The site on endoribonuclease YbeY poses a mixed chemical problem. Aromatic and aliphatic side chains lie among acidic and polar ones, spread over strands, helices and loops. A binder has to cover the greasy patches while leaving the nearby carboxylates with water or a polar partner.

The target sequence: MPTIETDITIACSKWSKKTEDLAKKTLETALKELNTGIQHIEISLLLTDDAHVQALNRDYRGKDKPTNVLSFPQFTPEELQNEKDFVPLGDIIIAYETIEREAKEQGKSLEDHTTHMLIHSLLHLLGHDHIEDKDAQKMEALEISILQKIGIKNPYETTENMA

The starting design, a helical minibinder of 88 residues: NREIYRLLKRAYNQLKRLVEFREDDEELQEKLDEVSEKREDVDEDNIGEIVKAMLALRDVVEKFAGDFIAQRLRRYLEELKEMYEELQ

All structures and binding effects here come from computer prediction and are plausible estimates, not measurements.

At the start, the binder's helix 1 runs along target residues F86, Q74, E79, F72 and Y60. Its helix 4 lays F68 on the strands around target L46 and I93, and points arginines at target E42 and D91. Each mutant is made from, and compared with, the best design so far, called the template. Replacements always refer to the binder.

## Mutant 1: positions 10, 68 and 71

The combination of R10->L, F68->I and Q71->K is predicted to be damaging. In the template, R10 rests on target F86, Q71 only grazes target D7 and S44, and F68 covers a broad patch that includes target L46 and I93. Isoleucine may be too small for that patch, but the mutant has no reliable modelled pose, so its contacts cannot be read. The starting design remains the template.

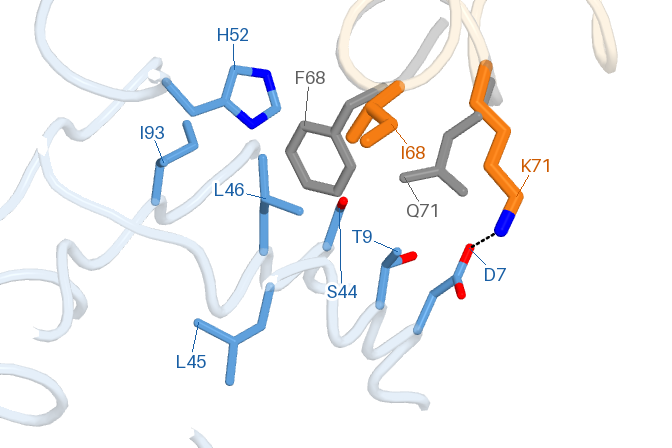
F68->I and Q71->K near target D7, S44, L46 and I93, with old side chains in gray, new ones in orange and target residues in blue. Only one of the repeated predictions is pictured each time, with dashes for its possible hydrogen bonds; a bond that most other predictions lack is treated as absent in the text.

## Mutant 2: positions 10, 17 and 72

Together, R10->G, R17->F and R72->I are predicted to be severely damaging. Template R17 forms a salt bridge with target D91, while R72 pairs with both E42 and D91 and hydrogen bonds to target S44. The model cannot place the mutant with confidence. Nonpolar side chains would plausibly leave those acids without partners, and glycine also tends to weaken a helix.

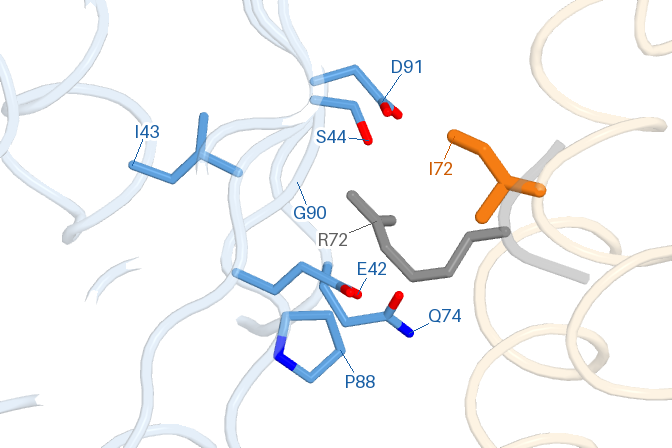
R72->I laid onto the template's pose, beside target E42, S44 and D91.

## Mutant 3: positions 37, 72 and 76

The prediction for E37->K, R72->K and Y76->L is damaging, and the binder's placement is again uncertain. E37 makes no lasting contact with the target. Lysine keeps the charge of R72 but can make fewer hydrogen bonds, and leucine lacks the hydroxyl that Y76 offers to target E42. Weaker pairing with E42 is a possible cause, though the replacements are not tested separately.

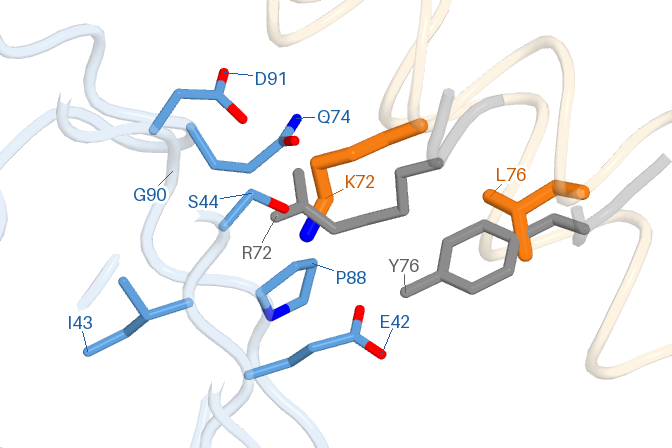
R72->K and Y76->L laid onto the template's pose, near target E42, S44 and D91.

## Mutant 4: positions 13, 17 and 21

N13->L, R17->V and F21->M are jointly predicted to be damaging. In the template, N13 makes a backbone hydrogen bond with target Q74, R17 reaches target F72 and D91, and F21 lies against target Y60 and F72. Valine is much shorter than arginine, and methionine has no ring to set against the aromatics. Either could matter, but no dependable pose emerges to tell.

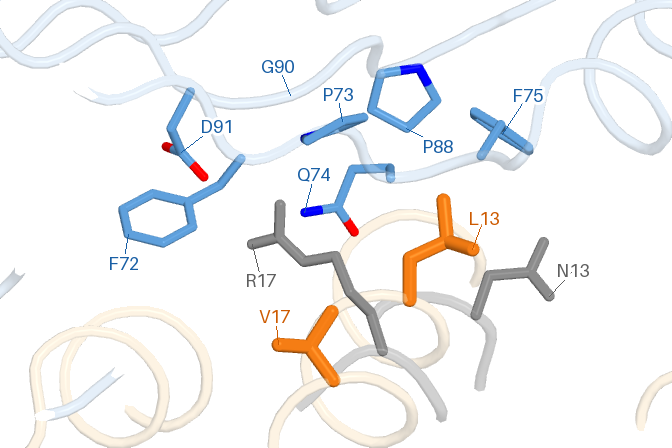
R17->V and N13->L with target F72, Q74, F75, P88 and D91.

## Mutant 5: positions 13, 49 and 69

N13->V, E49->D and I69->F are predicted to be highly advantageous, and this mutant becomes the template. Where N13 made a backbone hydrogen bond, V13 packs against target Q74, F75 and P88, a largely nonpolar niche suited to a compact hydrophobic group. F69 meets target Y60 and F72, as isoleucine did, but now brings a ring to these rings. Position 49 stays away from the target.

The whole binder also shifts. Its R6 and K9 arrive on target F86, while Q14 loses its hydrogen bond to Q74, and F68 leaves target S44 and L45. The gain probably reflects better packing at 13 and 69 along with this new seating, in unknown shares.

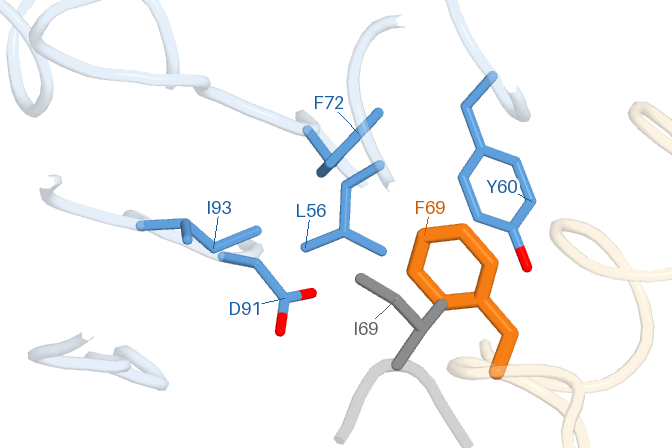
I69->F among target L56, Y60, F72, D91 and I93.

## Mutant 6: positions 9, 17 and 67

Heavy damage is predicted for K9->L, R17->T and D67->Y. Template K9 does several jobs: it packs on target F86 and P88, hydrogen bonds to the F86 backbone and forms a salt bridge with target E83. Leucine keeps only the packing. T17 finds a hydrogen bond to target Q74 but gives up arginine's contacts with F72 and the P73 backbone. Y67 leans on target Y60 where aspartate hydrogen bonded to it, and binder F68 loses touch with Y60. The added hydrophobic surface apparently does not repay these losses, so the template stands.

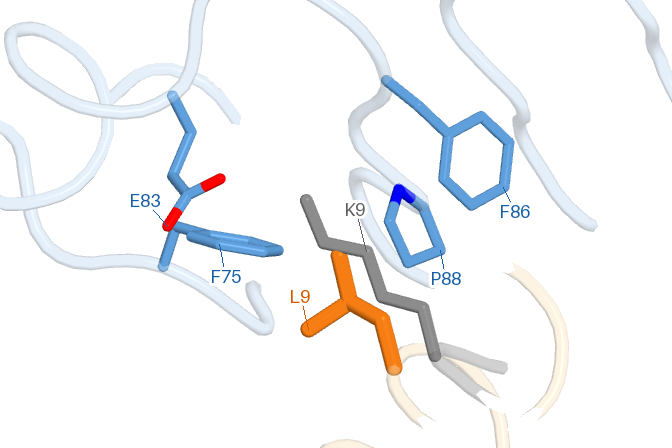
K9->L beside target F75, E83, F86 and P88.

## Mutant 7: positions 14, 17 and 72

With Q14->L, R17->M and R72->K, the predicted effect is advantageous, and all three are carried forward. L14, like the glutamine before it, only brushes target Q74. M17 loses arginine's hydrogen bond to the target P73 backbone but still packs on F72. Since R17 no longer paired with target D91 after the shift, a long uncharged side chain may be all this spot needs.

Binder K72 keeps the salt bridge to D91 and adds a hydrogen bond to target S44. Binder F69 also gains contact with D91, while R75 loses a salt bridge to target D7. R72->K appeared in the damaging mutant 3 too, with other companions and a different template, a reminder that a group's outcome is no verdict on each member.

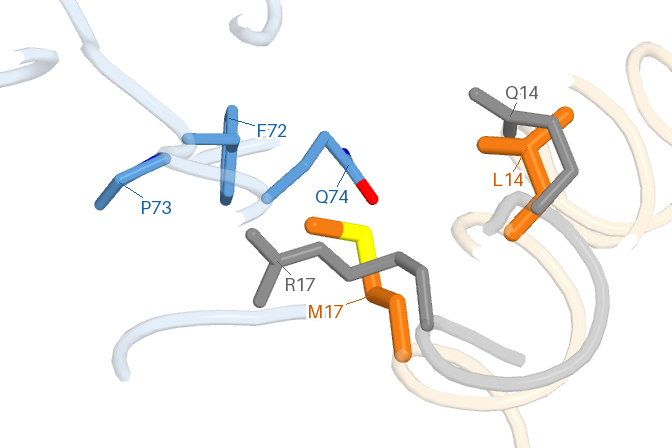
R17->M and Q14->L next to target F72, P73 and Q74.

## Mutant 8: positions 13, 21 and 69

V13->I, F21->H and F69->M are predicted to be very damaging. I13 touches the same target residues as valine, and H21 still lies on target Y60. M69 stays on Y60 and F72 but loses the backbone hydrogen bond to Y60 and the contact with target D91. Elsewhere, binder K16 loses its salt bridge to target E79, and R75 regains one to D7. These changes only partly explain so large a drop; crowding at 13 or poorer ring packing may contribute.

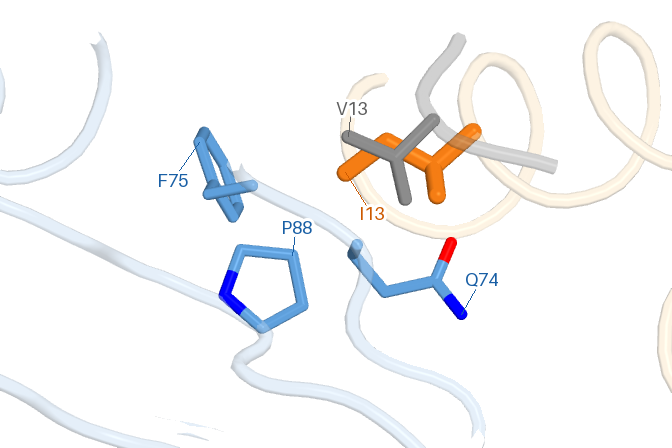
V13->I against target Q74, F75 and P88.

## Mutant 9: positions 16, 22 and 62

The set K16->R, R22->K and E62->K is predicted to be advantageous and becomes the new template. R16 keeps lysine's salt bridge with target E79 and adds a hydrogen bond to the backbone of target Q74, as the forked guanidinium group can serve more than one acceptor. Positions 22 and 62 have no stable target contact before or after. R16 is thus the likeliest contributor, although it is not tested alone.

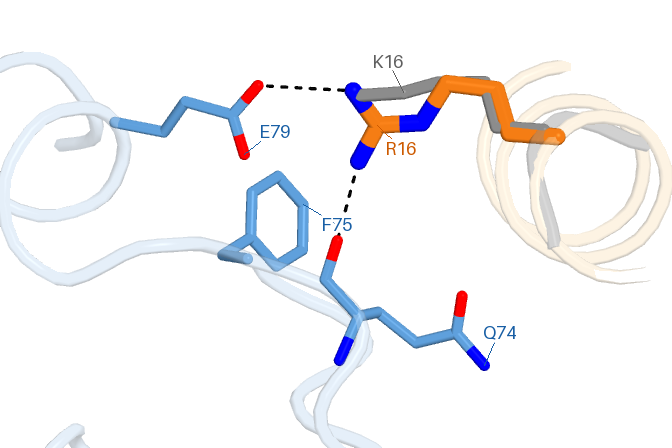
K16->R with target Q74, F75 and E79.

## Mutant 10: positions 68, 69 and 76

For F68->Y, F69->M and Y76->L, the predicted result is damaging. Y68 keeps phenylalanine's packing on target L46 and L56 and adds a hydrogen bond to target D91. M69 retains its contacts with target Y60 and F72 but loses D91, and L76 gives up tyrosine's faint touch on target E42 and S44. A new hydrogen bond is no guarantee of a gain, perhaps because the hydroxyl must shed water to make it. Both mutants carrying M69 fare poorly, which hints that the ring matters there.

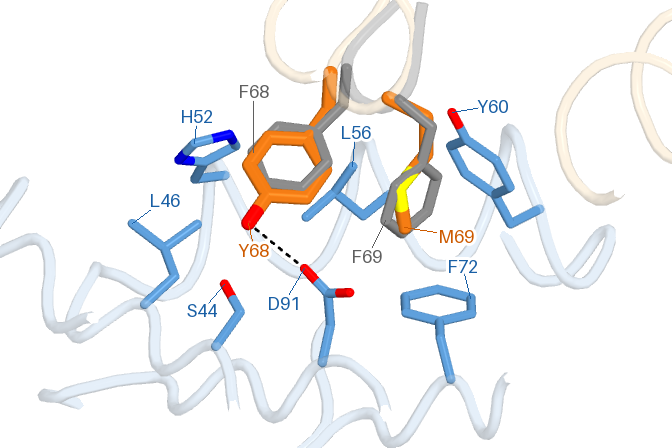
F68->Y and F69->M among target L46, L56, Y60, F72 and D91.

## Mutant 11: positions 16, 67 and 76

R16->V, D67->W and Y76->V are predicted to be strongly damaging, and the model settles on no trustworthy pose. Valine cannot reproduce the bonds from R16 to target E79 and Q74, and tryptophan is a bulky substitute for the aspartate that hydrogen bonds to target Y60. Y76 had only marginal contact, so the other two are the more natural suspects.

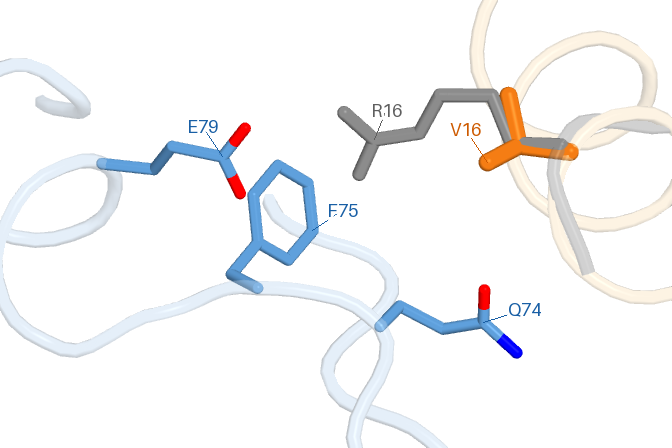
R16->V laid onto the template's pose, near target Q74, F75 and E79.

## Mutant 12: positions 8, 11 and 58

L8->V, A11->V and R58->M are predicted to be tolerated, with no clear gain or loss. None of these positions holds a contact with the target in either design. Binder M17 picks up some packing on target Q74, to no evident effect, and the template is kept.

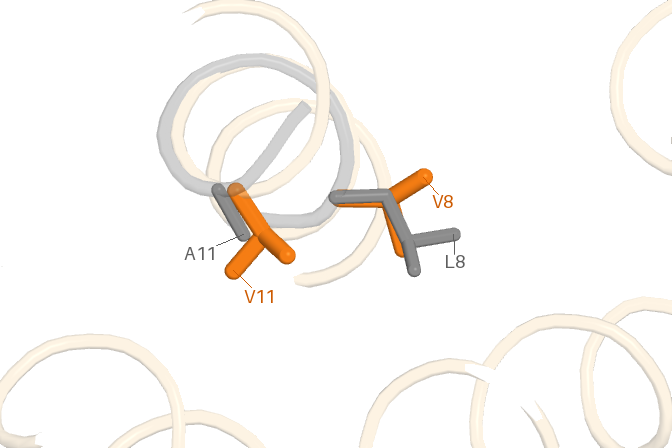
L8->V and A11->V, with no target residue near enough to draw.

## Mutant 13: positions 27, 75 and 83

E27->I, R75->N and M83->Q leave predicted binding essentially unchanged: tolerated, but not carried forward. Neither the old nor the new side chains engage the target steadily. That includes R75, whose earlier salt bridges are absent in this template.

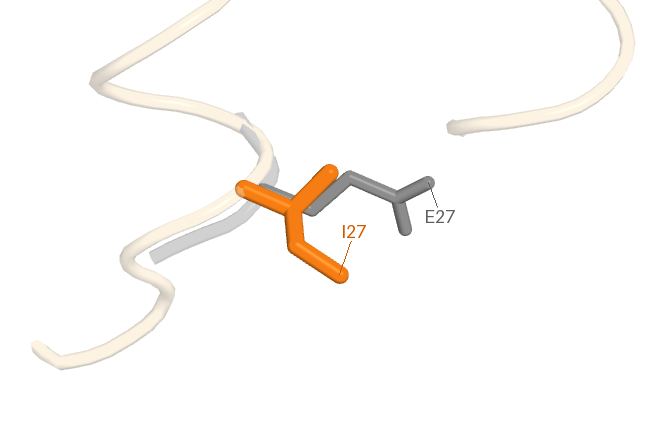
E27->I, with no target residue within drawing range.

## Mutant 14: positions 23, 35 and 83

The replacements E23->K, V35->I and M83->Q are predicted to be tolerated, and the template stays. All lie outside the contact surface, yet the modelled interface adjusts. Binder F68 gains target Y60 and R75 pairs with target D7, while F69 loses its backbone hydrogen bond to Y60 and its contact with D91. Individual contacts can evidently come and go with little net effect.

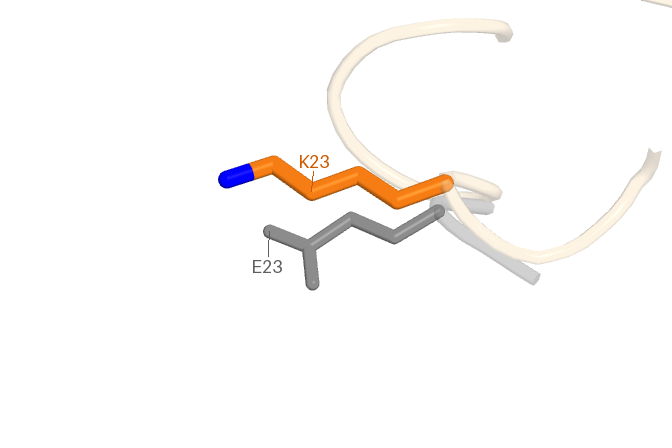
E23->K, with no target residue close enough to show.

## Mutant 15: positions 6, 13 and 67

R6->N, V13->Q and D67->M are predicted to do severe damage. R6 packed on target H40 and F86, whereas the shorter asparagine scarcely reaches F86. Q13 keeps target Q74 but loses F75 and P88, and M67 merely skims target Y60 in place of a hydrogen bond. Binder R16 also loses its bond to the Q74 backbone. New packing of R10 on P88 seems too little to offset a loosening at both ends of the interface.

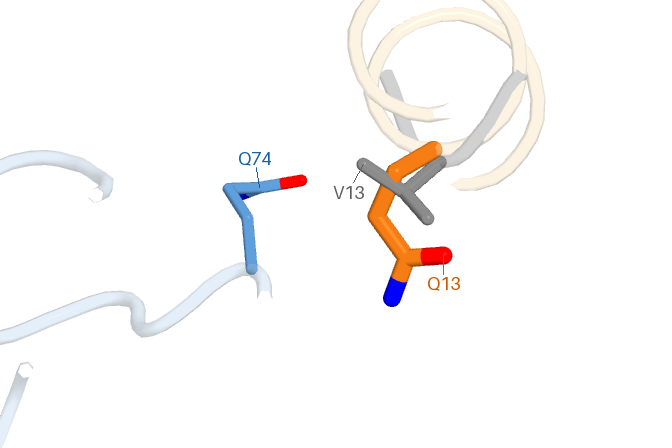
V13->Q beside target Q74, with the template laid onto the mutant's pose.

## What this target wants

The best design is mutant 9, which has a confidently modelled interface and is predicted to bind far better than the start. It carries N13->V, Q14->L, K16->R, R17->M, R22->K, E49->D, E62->K, I69->F and R72->K.

Its sequence: NREIYRLLKRAYVLLRMLVEFKEDDEELQEKLDEVSEKREDVDEDNIGDIVKAMLALRDVVKKFAGDFFAQKLRRYLEELKEMYEELQ

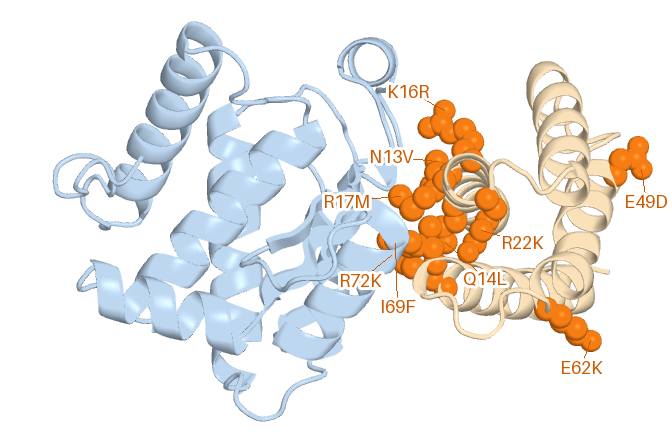
The final complex, with the target in pale blue, the binder in pale orange and side chains that differ from the start as orange spheres.

The predictions favor a hydrophobic center on the binder: V13 against target F75 and P88, M17 on target F72, F21 and F69 at target Y60, and F68 on target L46 and L56. Around it they favor long, basic side chains. R6, K9 and R10 all pack on target F86, with K9 also pairing with target E83 and R10 with E5 and E42. R16 links target E79 and the Q74 backbone, and K72 serves target D91 and S44. D67 supplies a small hydrogen-bonding partner for Y60.

The predictions disfavor mutants that trade these polar anchors for nonpolar groups, enlarge V13 or replace the phenylalanines, while changes confined to positions off the interface make little difference. Because every replacement is tested in company, these preferences are inferences from groups of changes.